Nanobody variants against ribosomal protein bS20

The target is bacterial small ribosomal subunit protein bS20: MANHKNALKKIRQDKKRNERNKSVRTRYRNLIKAVRVAVDGGDSAQAKEALKAAAPYLQRAASKGVIHANKAARHISRLTKQVEAMEG

The starting binder is a 119-residue nanobody (VHH): EVQLVESGGGVVQPGGSLRLSCAASGFTFSTYIMSWVRQAPGKGPEWVSSITSSGTLTLYADSVKGRFTISRDNSKNTLYLQMNSLRPEDTALYYCAKESRDGAYFDRSSQGTLVTVSS

The predicted pose of the binder on its target:
């Protein structure tokens, strides 16, 4: 059995998957940052729009296994509370 | 003990409407973010919508945006989901979820209510 060829294929597949996961994690962090920046700047309308973009992306990333579902839900919950507090 | 009881599911034709309710007890409903989650046959759970404790901010999955409306009545400890323009792909078991320290909207703590959209 030519296990060397199968091992090389697995290494290439693992590398491609890791690069894709890094990209997803980078984008999710940027979406969270956009919410935090808008909250810190006091711009409630921008914070709401940023959160509306971030929440579905974080939930999709969690369903794909790129981030833990508990982490995604906690981030969304904390950000949602911060945005709500700007109006109160 | 935390209890969430869903109702309002049923069988409807494509294009129809349903209104789901979630009666909550055993916790201070008015202080929690609440969510709707659905699970279609043979698939994993899918987040549908969330609403803040005061009801001033609502969030939707792209697949339901413009067709579904989440709301709550804190005086009645009840969460709602108005579902319009229903499609066969909306067929699922729908359940409500309280904001959780474990962060899992997908961990069903209730029986849910079945929605079937078919001709």

The site considered here is a helical surface of the target that includes K48 to R60 and A69 to E87. All structures and outcomes are computed, so every effect on binding is a prediction rather than a measurement. Numbering is sequential along each chain and follows no antibody scheme. Every swap is made in the binder, on the running best, which at first is the starting design.

The first mutant is T52Y+S53R, in the CDR2 loop. The starting design has no reliable placement on the target, so its residues have no assignable partners. Computed binding goes down. The mutant is not reliably placed either, and the effects of the two larger side chains cannot be separated.

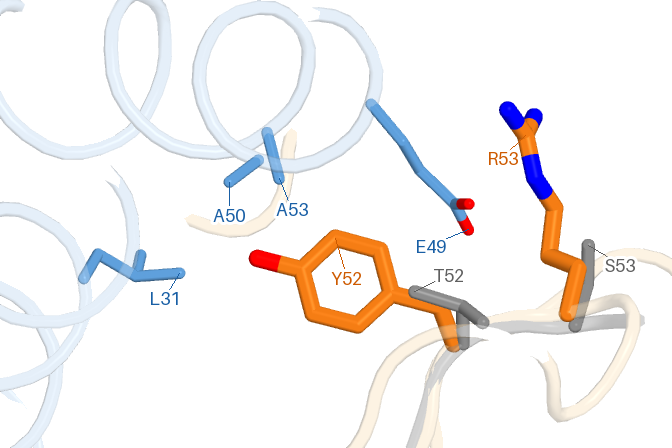
T52Y+S53R near target L31, E49, A50 and A53, with the old binder laid onto the new pose, old side chains gray, new ones orange and target residues blue. Throughout, dashed lines are the polar contacts of just the one model drawn; the text counts only contacts that most of the models share.

T52R+F106V adds a positive charge to CDR2 and removes an aromatic ring from CDR3. Computed binding falls, and no dependable pose emerges to explain why.

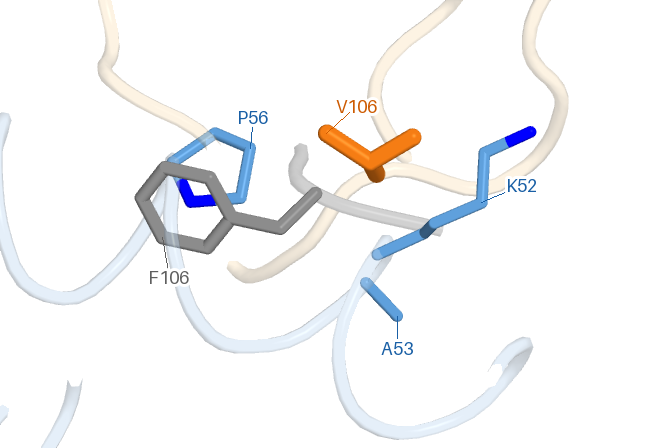
F106V in an overlay on the mutant's pose, beside target K52, A53 and P56.

S54H+L57D replaces a small polar residue and a hydrophobic one in CDR2. Computed binding goes down. Burying the new carboxylate could be costly, but the placement is too uncertain to tell.

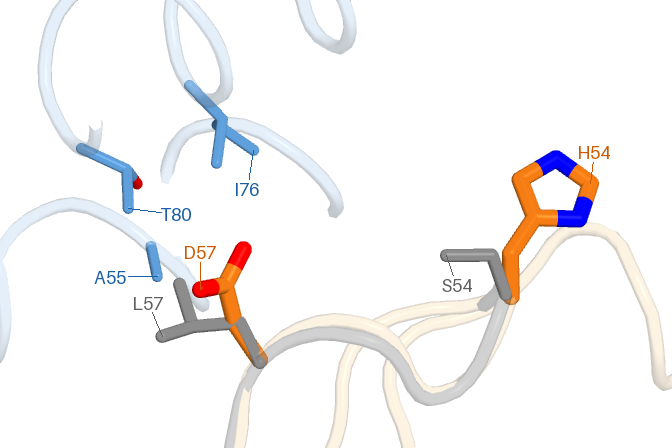
S54H+L57D in an overlay, with target A55, I76 and T80.

E99Q exchanges an acid near the base of CDR3 for a neutral amide of similar size. This lowers computed binding, and the binder's position remains unresolved.

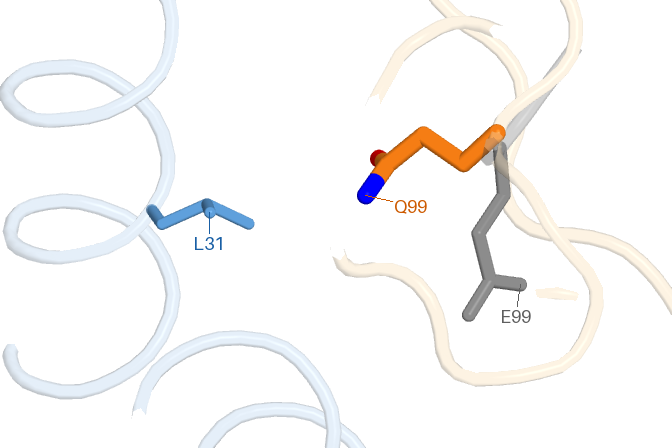
E99Q in an overlay, beside target L31.

I33W puts a broad indole in place of a branched aliphatic side chain in CDR1. Computed binding drops. The extra bulk may fit poorly, though there are no trustworthy contacts to confirm it.

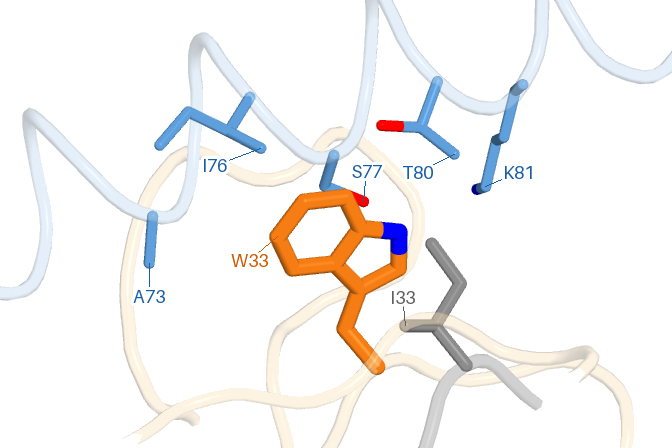
I33W with target A73, I76, S77, T80 and K81.

L57F+Y105G adds a ring to CDR2 and takes one from CDR3. Computed binding goes down, again without a settled pose, and neither swap can be singled out.

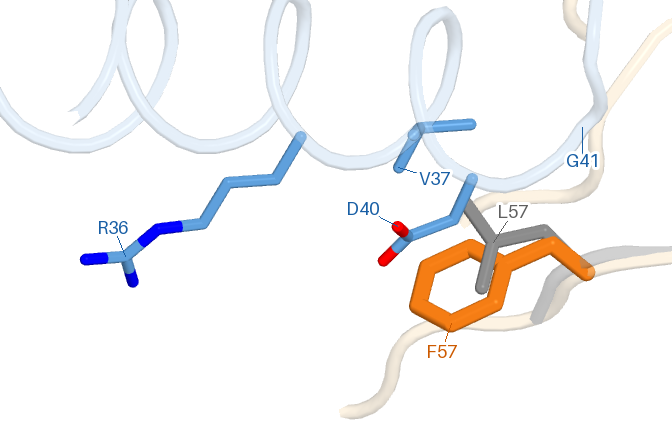
L57F in an overlay, near target R36, V37, D40 and G41.

T52R+R101Y introduces an arginine in CDR2 while replacing one in CDR3. The result is lower computed binding and no clear placement. Every mutant that enlarges binder T52 fares worse, although each carries a second swap.

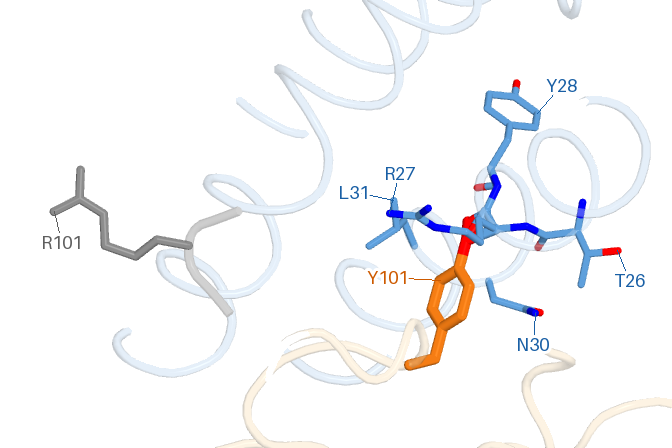
R101Y in an overlay, near target T26, R27, Y28, N30 and L31.

G103I+F106T replaces a flexible glycine and an aromatic residue in CDR3 with beta-branched side chains. Computed binding declines. The loop may be more restricted, but the uncertain pose leaves this a guess.

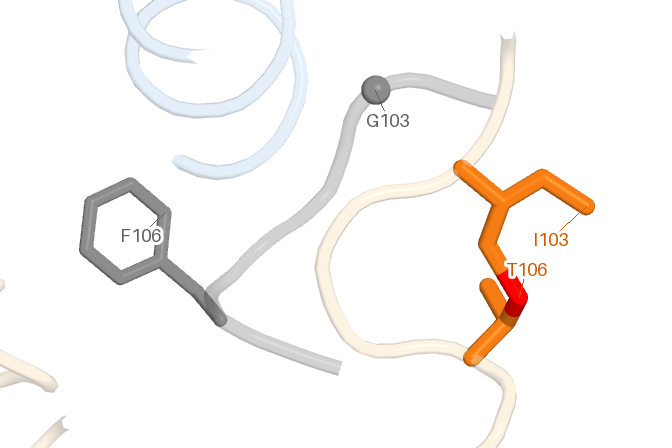
G103I+F106T in an overlay, with no target residue close enough to draw.

S53H+A104N puts larger polar side chains at two small positions. Computed binding goes down, with no reliable contacts to interpret. The starting design remains the running best.

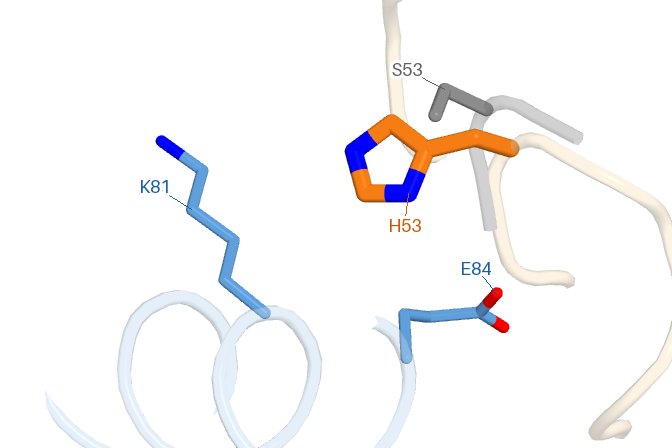
S53H beside target K81 and E84.

S53R+Y105F replaces the same serine with arginine and removes the hydroxyl from a CDR3 tyrosine. Computed binding goes up sharply, and both swaps are carried forward. The binder now takes a well-defined pose in which its R53 lies against target E84, forming a salt bridge and a backbone hydrogen bond with it. Binder F105 makes no steady contact. Charge pairing plausibly helps, but S53R also appears in the unfavorable T52Y+S53R, so the gain belongs to the pair.

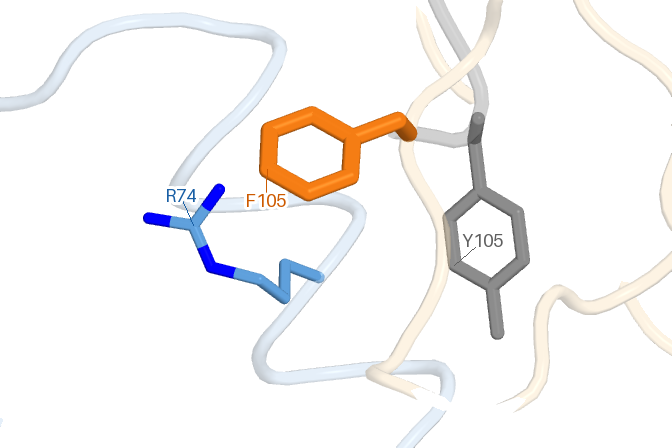
Y105F in an overlay, beside target R74.

R53A+E99T removes the arginine paired with target E84 and shortens binder E99, which only grazes target S77 and K81. Computed binding is about unchanged, and the running best stays. Binder A53 keeps the backbone hydrogen bond to E84, and T99 rests against target S77. Binder L57 gains packing with target K48 and K52, while binder D102 loses its backbone hydrogen bond to target R78. The new packing may offset the losses, so the salt bridge appears dispensable in this combination.

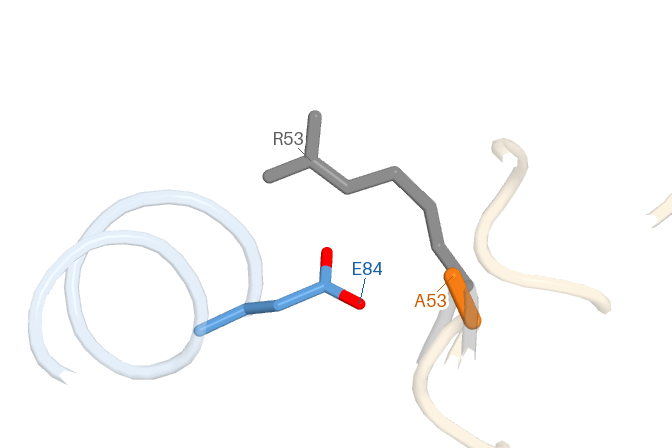
R53A beside target E84.

L57V+D102S alters a leucine that brushes target L51, K52 and V83 and an aspartate with a backbone hydrogen bond to target R78. Computed binding goes down. Binder V57 sits against target K48, S102 makes a backbone hydrogen bond to target R74, and binder L59 meets target A55. Binder W47, however, loses its backbone hydrogen bond to target Q59. These scattered changes suggest a shift in seating that costs more than it returns.

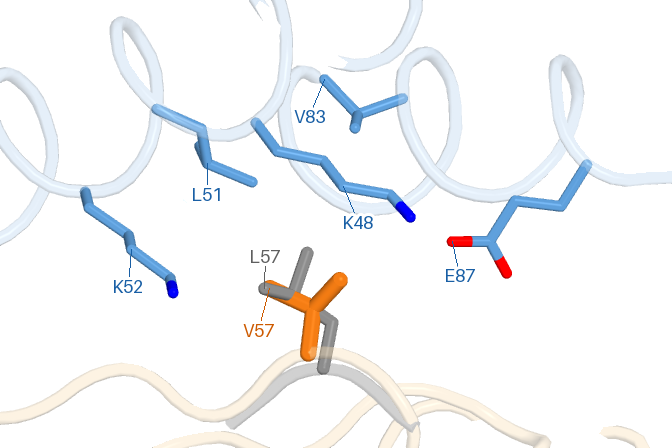
L57V among target K48, L51, K52, V83 and E87.

D102L changes only the aspartate that bonds to target R78. Computed binding falls. The backbone hydrogen bond disappears, and the leucine merely skims target R74 and R78. A hydrophobic side chain with so little to pack against probably suits this charged patch poorly.

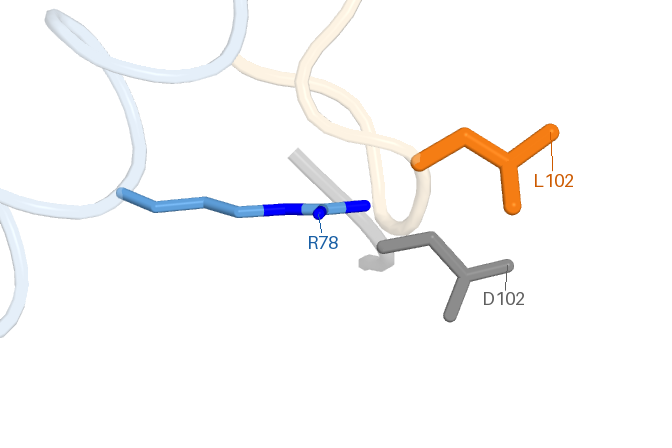
D102L beside target R78.

R53E+D102S reverses the charge facing target E84 and again replaces the aspartate bonded to target R78. Computed binding goes down steeply, and the defined pose is lost. Repulsion between binder E53 and target E84 is a likely contributor, since it would explain why an acid fares worse here than alanine, though neither swap is made alone.

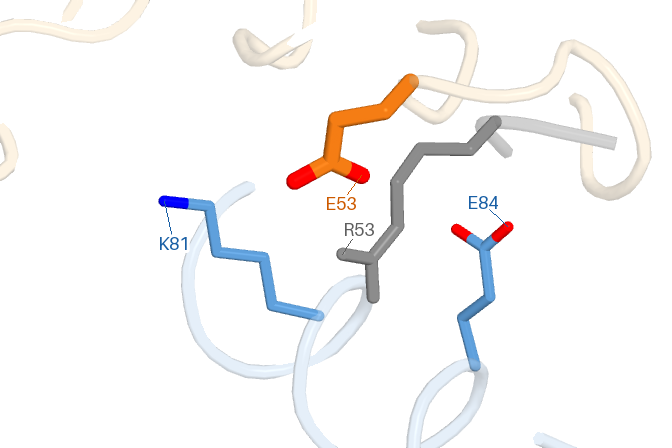
R53E beside target K81 and E84.

E99Q+A104D changes two residues with only glancing contacts, E99 with target S77 and K81, and A104 with target A73, R74 and S77. Computed binding goes up, making this the running best. Binder Q99 hydrogen bonds to both the side chain and backbone of target S77, and D104 forms a salt bridge with target R78. Binder I33 and L57 gain packing against target E84 and K48, respectively, and the backbone hydrogen bond of D102 moves from target R78 to K81. In effect the negative charge is relocated toward the target's arginines, where it seems more useful. E99Q alone is unfavorable in the starting design, so any benefit from it appears to depend on context.

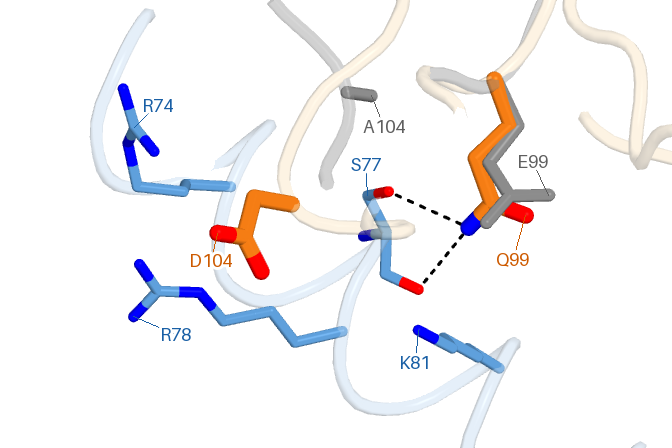
E99Q+A104D in an overlay, with target R74, S77, R78 and K81.

R53Q+T56E neutralizes the partner of target E84 and replaces a threonine that hydrogen bonds to target E87. A large drop in computed binding follows, and the binder is no longer reliably placed. Removing a positive charge while adding a negative one probably sets CDR2 against these two target glutamates.

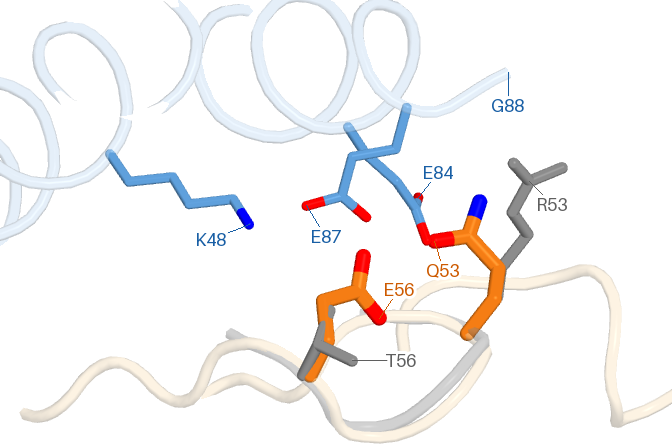
R53Q+T56E laid onto the earlier pose, with target K48, E84, E87 and G88.

D102S is next made alone, at a position that now has a backbone hydrogen bond to target K81. Computed binding holds roughly level, and the swap is not kept. The serine has no persistent contact, which suggests that the bond contributes little. This also hints that L57V and R53E drive the losses in their pairings with D102S, although the background differs.

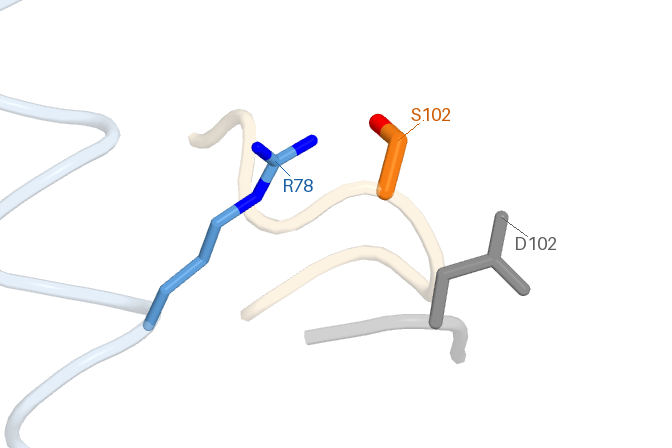
D102S in an overlay, beside target R78.

F105G removes a ring that only lightly touches target R74 and S77. Computed binding goes up, and the swap joins the running best. Binder G105 makes a backbone hydrogen bond to target S77 and D104 gains packing against target R78, while D102 loses its bond to target K81. Glycine probably lets the loop settle closer to the helix. It brings no gain alongside L57F in the starting design, so the benefit may require the rest of this interface.

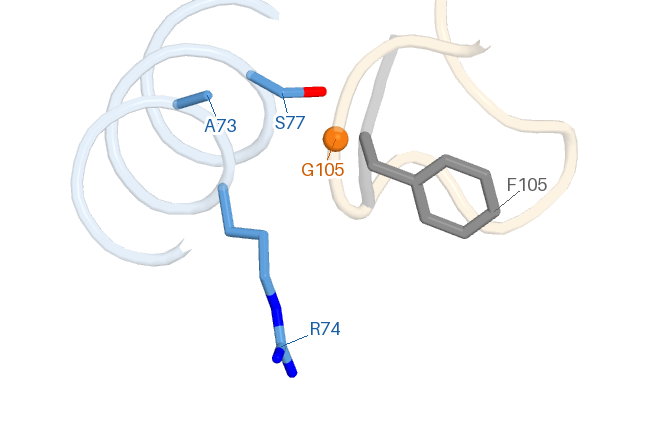
F105G with target A73, R74 and S77.

F106H puts a smaller, polar ring in place of the phenylalanine lying against target S77. Computed binding goes down sharply. The histidine only grazes target A73, binder G103 and G105 lose their backbone hydrogen bonds to S77, and D104 loses its packing with target R78. The phenyl ring thus appears to brace the neighboring loop as well as contact the target.

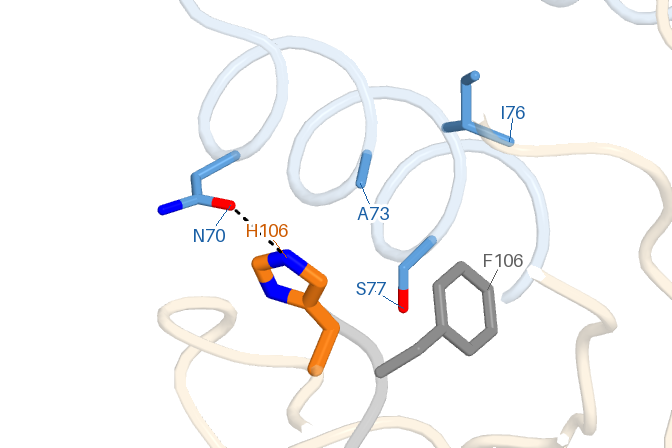
F106H with target N70, A73, I76 and S77.

The best design overall carries S53R+E99Q+A104D+Y105G, with a confidently modeled interface and computed binding far above the start. Its sequence is: EVQLVESGGGVVQPGGSLRLSCAASGFTFSTYIMSWVRQAPGKGPEWVSSITRSGTLTLYADSVKGRFTISRDNSKNTLYLQMNSLRPEDTALYYCAKQSRDGDGFDRSSQGTLVTVSS

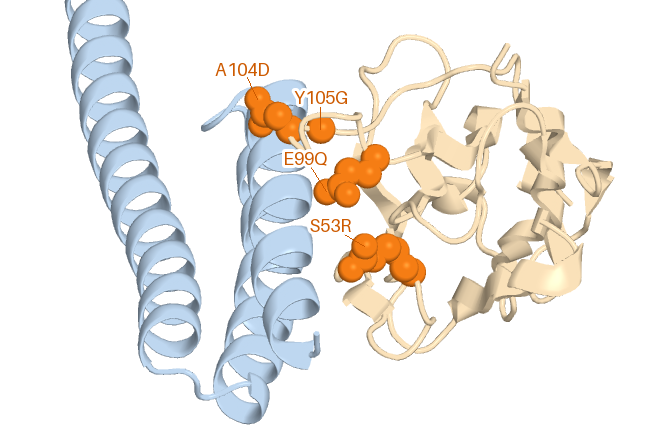
The final complex, with the target pale blue, the binder pale orange and side chains that differ from the start as orange spheres.

The predictions favor a binder that matches the target's charges locally. At the acidic end, binder R53 pairs with target E84, T52 packs against the same glutamate, and T56 hydrogen bonds to target E87. Alanine at 53 is tolerated alongside E99T. At the basic patch, the acidic binder D104 packs against and forms salt bridges with target R74 and R78. Between these patches, target S77 is best served by an amide at binder position 99, backbone hydrogen bonds from glycines at 103 and 105, and a phenyl ring at 106.

Hydrophobic side chains support the rest of the modeled interface. Binder I33 lies against target T80, K81 and E84; W47 against target A55, Q59 and I76; L57 against target K48; and L59 against target L51, K52 and T80. Binder E46 also meets target Q59, and binder D62 pairs with target R60. The predictions disfavor histidine at 106, leucine at 102 and, in this interface, a ring rather than glycine at 105. On the less direct evidence of paired swaps, they also disfavor bulky residues at 52 and acids at 53 or 56, facing the target's glutamates.